Q: What chemical problem does this site pose?

A: The target, a methyl-accepting transducer domain-containing protein, presents a helical surface rich in alanine, glycine and valine, with scattered polar and basic side chains. A binder must cover the greasy stretches while accommodating those polar groups. All structures and effects on binding here are computed estimates, with nothing measured.

Q: The target sequence is: MRNMNVGVKVARQVRTAEHAIDQAMIEVCKLIQTALEGRLEARLAAEVGQTALEDIVTGLNRLATVRAAVAAGHAGLSTVADNHAIGWRLDGMSENKNILQASSSASSGVLHLAA

The starting binder is: NGDEEEAPLDAEDLEFIREMMHAFVENFVKPVGEAMNASPSQQKQLDDLVASKQARIDELIEEYKGAPPDDLIEALGKEVIALAVALLVFLLNN

How do they meet?

A: Mainly through binder helices 1 and 3, with acidic side chains pairing with the target's Arg2 and Lys9. The starting binder is the initial working design, against which a variant is compared.

Q: What does F24V+F28Y do in helix 1?

A: The variant is far less likely to bind, by the model. Binder Phe24 originally rests against target Val14, Gly73, His74 and Leu77, and Phe28 against Ala69 and Val70. No reliable placement emerges afterwards. Valine may underfill the first patch, or tyrosine's hydroxyl may suit the second poorly.

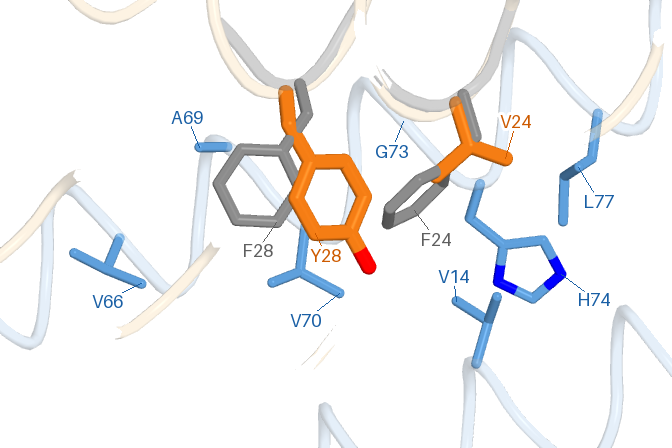
F24V+F28Y overlaid on the earlier pose near target Val14, Ala69, Val70 and Leu77, with old side chains gray, new ones orange and target residues blue. In every panel, a dashed line is a polar contact in that particular model; the text counts only contacts that most of the models share.

Q: And I81A+L92E, in helix 3?

A: This is expected to hurt. Alanine loses the hold of binder Ile81 on target Ala17, while Glu92 lies against target Arg62 as leucine does, without forming a salt bridge. Binder Val80 also leaves Ala17, and Leu91 loses its backbone hydrogen bond to Arg62.

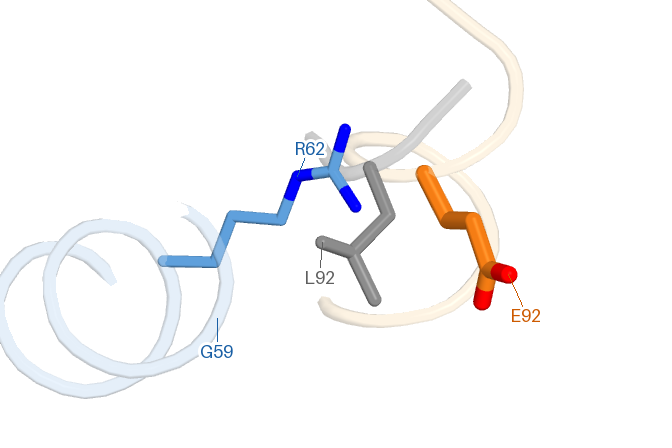
L92E beside target Gly59 and Arg62.

Q: How does P8L+G77R fare?

A: The modelled interaction gets much weaker. Binder Pro8, in the opening loop, makes a backbone hydrogen bond to target Arg2, which leucine only grazes. In helix 3, Arg77 leans on target Gln13, which glycine scarcely reaches. Lost loop rigidity or crowding by arginine could be responsible.

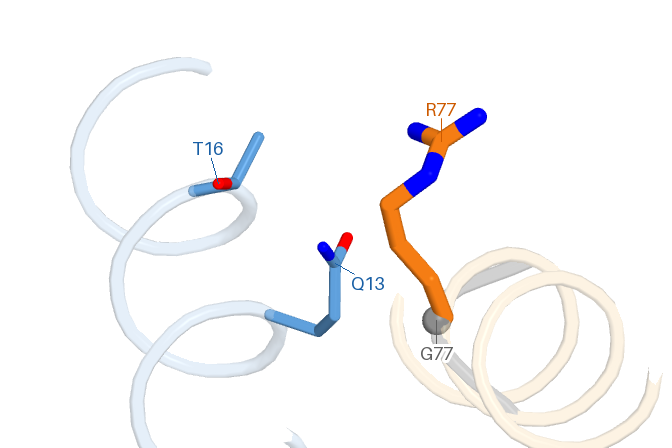
G77R near target Gln13 and Thr16.

Q: What about D70N+L87Q, in helix 3?

A: It is predicted to be beneficial and becomes the working design. The binder's salt bridge from position 70 to target Lys9 turns into a hydrogen bond, and Gln87 retreats from target Val66. Neither obviously explains a gain. Elsewhere, binder Phe16, Ala23 and Pro31 pick up target Val6, Gly76 and Ala69 respectively, while Val80 leaves Ala17, so the binder may settle differently.

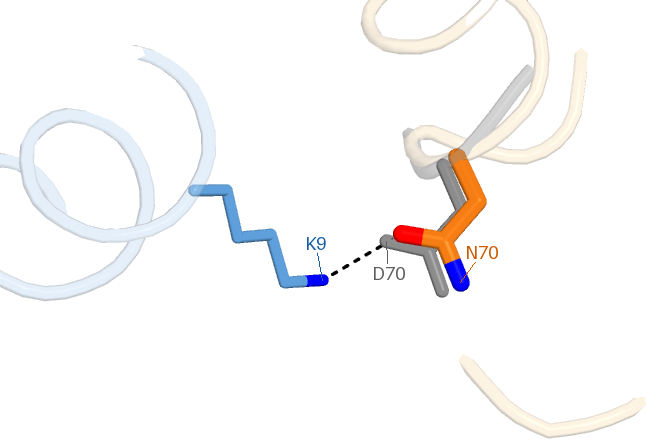
D70N next to target Lys9.

Q: What follows from L9K+I17H?

A: A strongly deleterious effect is predicted. Beforehand, the binder's loop residue Leu9 brushes target Val6, and Ile17 in helix 1 sits against it; afterwards the complex has no dependable arrangement. Polar groups beside this valine plausibly pay for shedding water without finding partners.

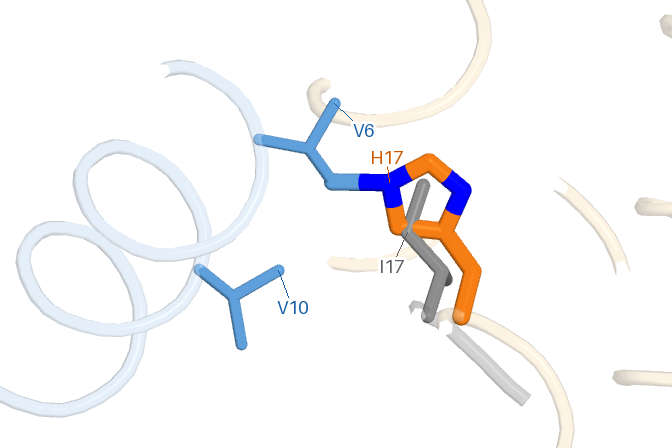
I17H near target Val6 and Val10.

Q: And N70Q+Q87R?

A: Binding becomes much less likely, by the model. Binder Asn70 hydrogen-bonds to target Lys9 and Gln87 skims Val66, but the variant cannot be placed with any certainty. Glutamine's extra length might spoil the hydrogen bond, or arginine might be repelled by target Arg62.

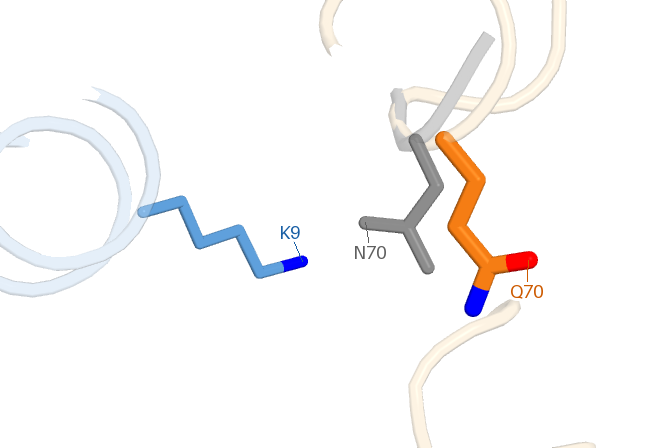
N70Q overlaid on the earlier pose, beside target Lys9.

Q: How about N1G+F16I?

A: The prediction is neutral, so the working design stays. The binder's first residue loses a marginal touch on target Asn5. In helix 1, Phe16 contacts target Val6, Val80, Ala81 and His84, whereas isoleucine keeps His84 and reaches Asn3. The aromatic ring appears dispensable.

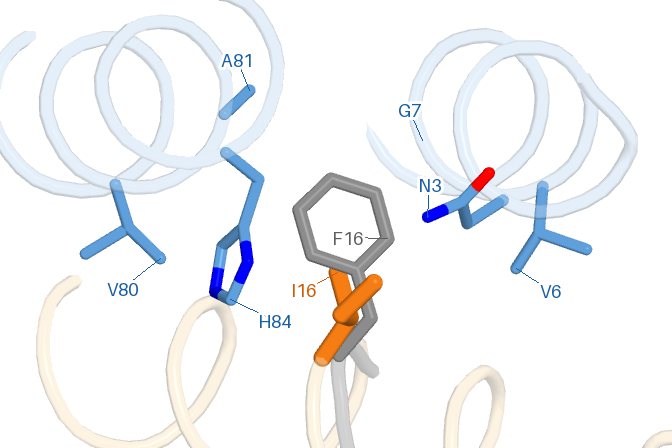
F16I among target Asn3, Val6, Val80, Ala81 and His84.

Q: What does L9E+M20L do?

A: It is expected to hurt badly. Binder Met20, in helix 1, spans target Gly7, Val10, Leu77 and Val80; branched leucine misses Gly7. Glu9 loses leucine's faint contact with target Val6, and several helix 1 contacts shift or vanish. Methionine's flexible reach may matter, although the new loop charge could equally be the cause.

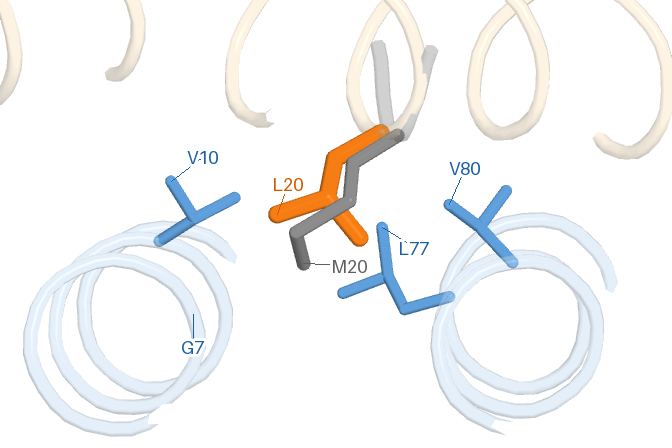
M20L among target Gly7, Val10, Leu77 and Val80.

Q: What happens with F28S+N70D?

A: The modelled interaction gets stronger, making this the working design. Binder Phe28 gives up nonpolar contact with target Ala69 and Val70, and serine hydrogen-bonds to the backbone of Ala69 instead. Asp70 restores the salt bridge to target Lys9, and binder Val80 gains target Val14. A small hydroxyl group may suit this exposed backbone, but the credit cannot be divided.

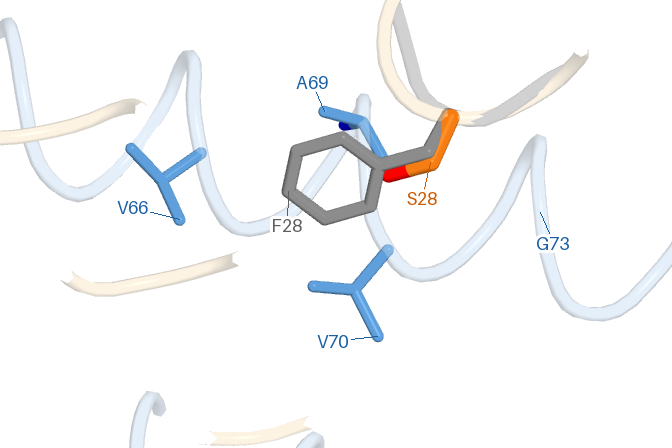
F28S near target Ala69, Val70 and Gly73.

Q: And E4D+E5Y, in the opening loop?

A: Predicted binding is essentially unchanged, and neither change is kept. These binder positions have no lasting contact with the target before or after, which probably explains the tolerance.

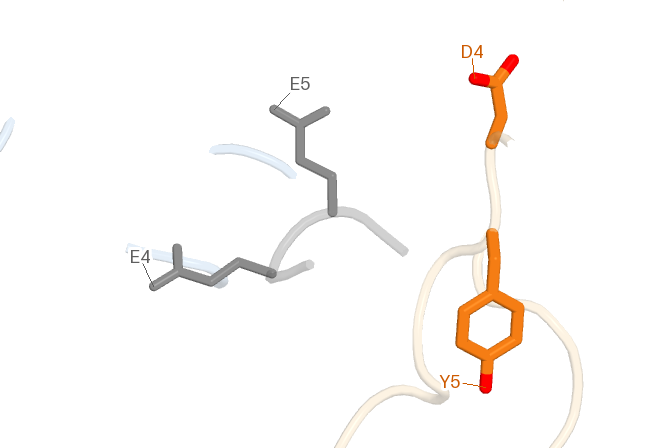
E4D+E5Y with the old binder overlaid on the new pose, and no target residue close enough to draw.

Q: How does Q87G+L88V fare in helix 3?

A: The variant is less likely to bind, by the model. Binder Val88 retains leucine's partners, target Arg62, Leu63 and Val66, while Gly87 still skims Val66 but no longer Ala69. Some helix 1 contacts fade too. Glycine and valine both favor helices less than the residues they replace, so helix 3 may be less stable.

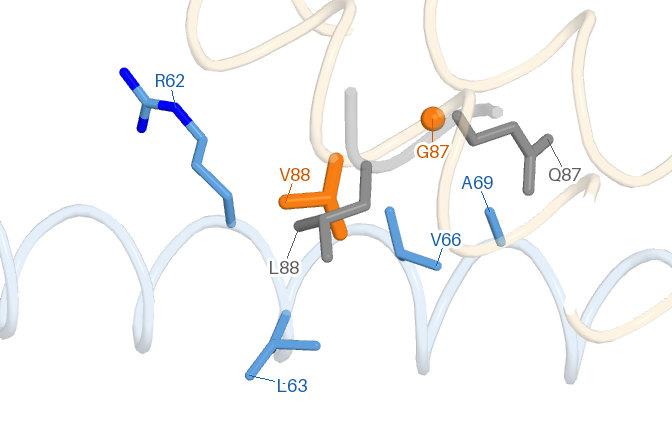
Q87G+L88V near target Arg62, Leu63, Val66 and Ala69.

Q: What about E19L+N27T, in helix 1?

A: It is expected neither to help nor to hurt, and is not adopted. Leucine loses binder Glu19's hydrogen bond to target His84 and most of its contact with Val80. Thr27 stays against target Gly76, like asparagine, and adds a hydrogen bond to the backbone of Ala72. Loss and gain may cancel.

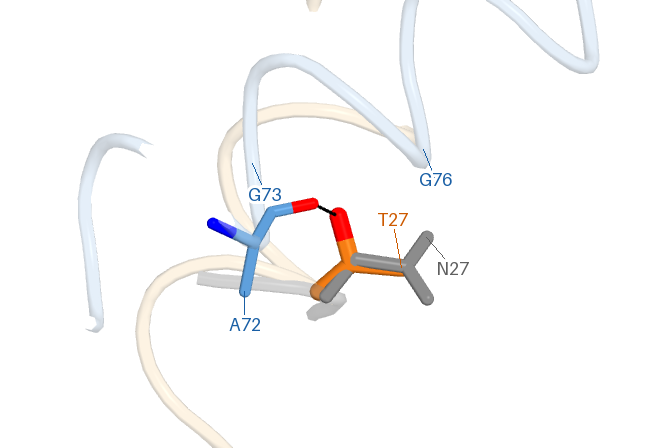
N27T beside target Ala72, Gly73 and Gly76.

Q: And E19R+A84K?

A: The model makes this severely deleterious, with no trustworthy bound position. Arginine removes the acid that pairs with target His84. Binder Ala84, in helix 3, sits just within reach of target Val66 and Val70, where a long, charged lysine would probably fit poorly. Either change could be responsible.

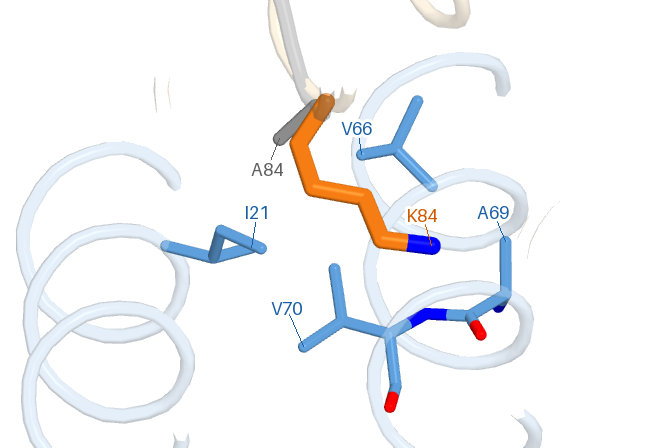
A84K overlaid on the earlier pose, near target Ile21, Val66 and Val70.

Q: What does E5L+I17V do?

A: The modelled interaction holds about level, and the working design stands. Binder position 5 remains away from the target. Val17 keeps isoleucine's contact with target Val6, and binder Leu9 closes in on it too, so a smaller nonpolar side chain seems sufficient.

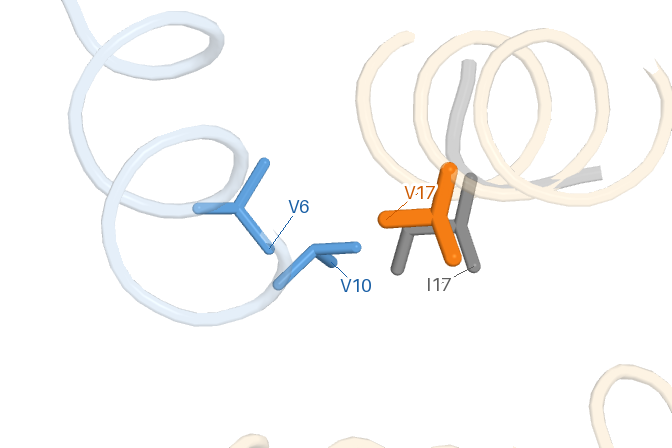
I17V near target Val6 and Val10.

Q: How about F16M+P31Y, in helix 1?

A: This is expected to help, and both changes enter the working design. Binder Tyr31 covers target Ala68 as well as proline's partners, Ala69 and Ala72. Met16 keeps target His84 and trades Val6, Val80 and Ala81 for Asn3, while binder Leu9 and Met20 take up Val6 and Ala81. A broad ring over flat alanines is a plausible benefit, though no variant isolates it.

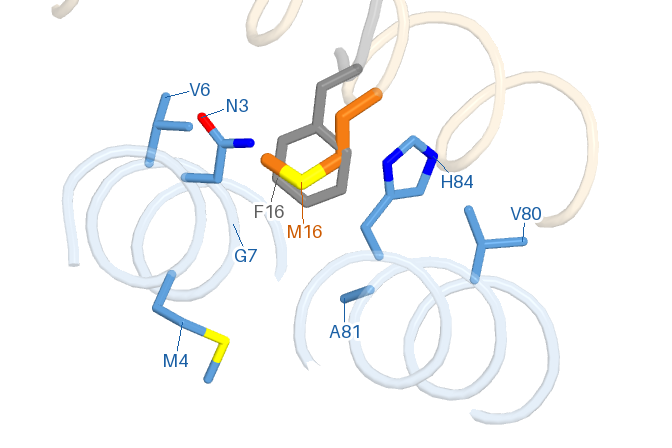
F16M among target Asn3, Val6, Val80, Ala81 and His84.

Q: What follows from Q87I+L92N?

A: The effect is predicted to be neutral, so neither is retained. Binder Ile87 sits more firmly against target Val66 than glutamine does. Asn92 preserves leucine's contact with target Arg62 and adds a hydrogen bond, perhaps worth little in such a water-exposed spot.

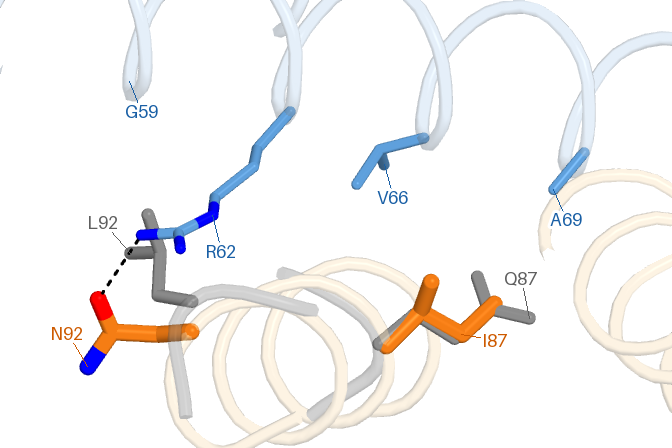
Q87I+L92N near target Arg62, Val66 and Ala69.

Q: And E19Q+Y31F?

A: The variant is about as likely to bind, by the model, and is set aside. Binder Gln19 keeps the hydrogen bond to target His84, and Phe31 covers the same Ala68, Ala69 and Ala72. Neither glutamate's charge nor tyrosine's hydroxyl seems essential.

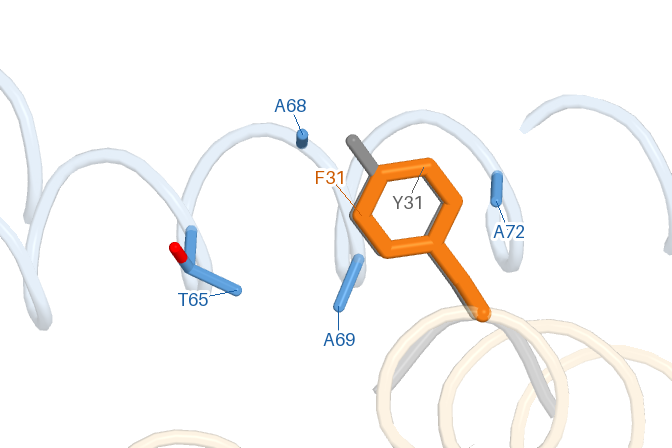
Y31F over target Ala68, Ala69 and Ala72.

Q: What does G77D+L91E do in helix 3?

A: The modelled interaction gets weaker. Binder Asp77 meets target Gln13 more fully than glycine does. Glu91 keeps leucine's backbone hydrogen bond to target Arg62 and its contacts with Arg62 and Thr65. The contacts do not explain the decline, though partly burying unpaired acids might.

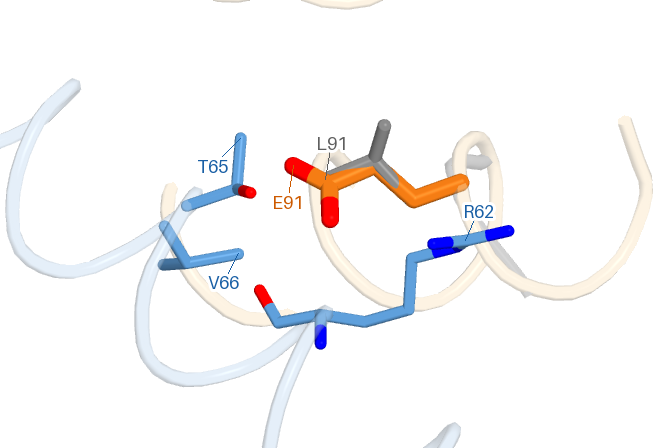
L91E near target Arg62, Thr65 and Val66.

Q: Which design comes out best overall?

A: The one carrying F16M+F28S+P31Y+L87Q, with Asp70 restored. It is far more likely to bind than the start, by the model, and its interface is predicted with confidence.

Its sequence is: NGDEEEAPLDAEDLEMIREMMHAFVENSVKYVGEAMNASPSQQKQLDDLVASKQARIDELIEEYKGAPPDDLIEALGKEVIALAVAQLVFLLNN

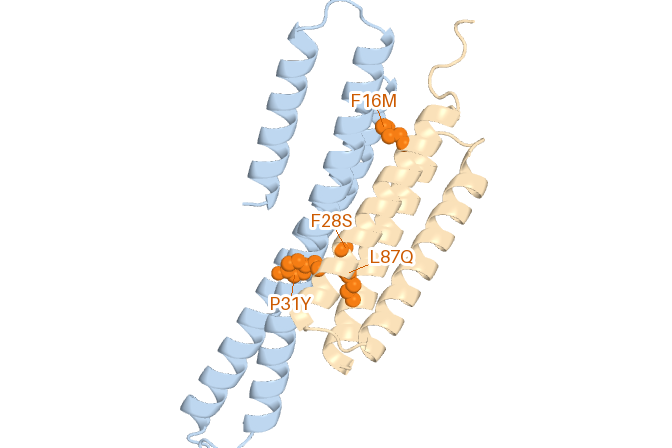
The final complex, with the target pale blue, the binder pale orange and side chains differing from the start as orange spheres.

Q: What does this target want from a binder?

A: The predictions favor a nonpolar core on binder helix 1: Met20 and Phe24 over the patch around target Val10, Val14 and Leu77, with isoleucine or valine at 17 against Val6. They also favor serine at 28 for the backbone of target Ala69, and an aromatic ring at 31 over the neighboring alanines. On helix 3, binder Ile73 meets target Lys9 and Gln13, Val80 and Ile81 meet Val14 and Ala17, and Leu88 and Leu91 cover the region around Arg62.

At the edges, the favored design pairs binder Asp10, Glu12 and Asp13 with target Arg2, and Asp70 with Lys9, while glutamate or glutamine at 19 serves His84. Binder positions 4, 5 and 16 look tolerant.

The predictions disfavor charge at binder positions 9, 77, 84 and 91, arginine at 19 or 87, histidine at 17, and smaller side chains at 24, 81 and 88. Since these changes all come in pairs, each warning is provisional.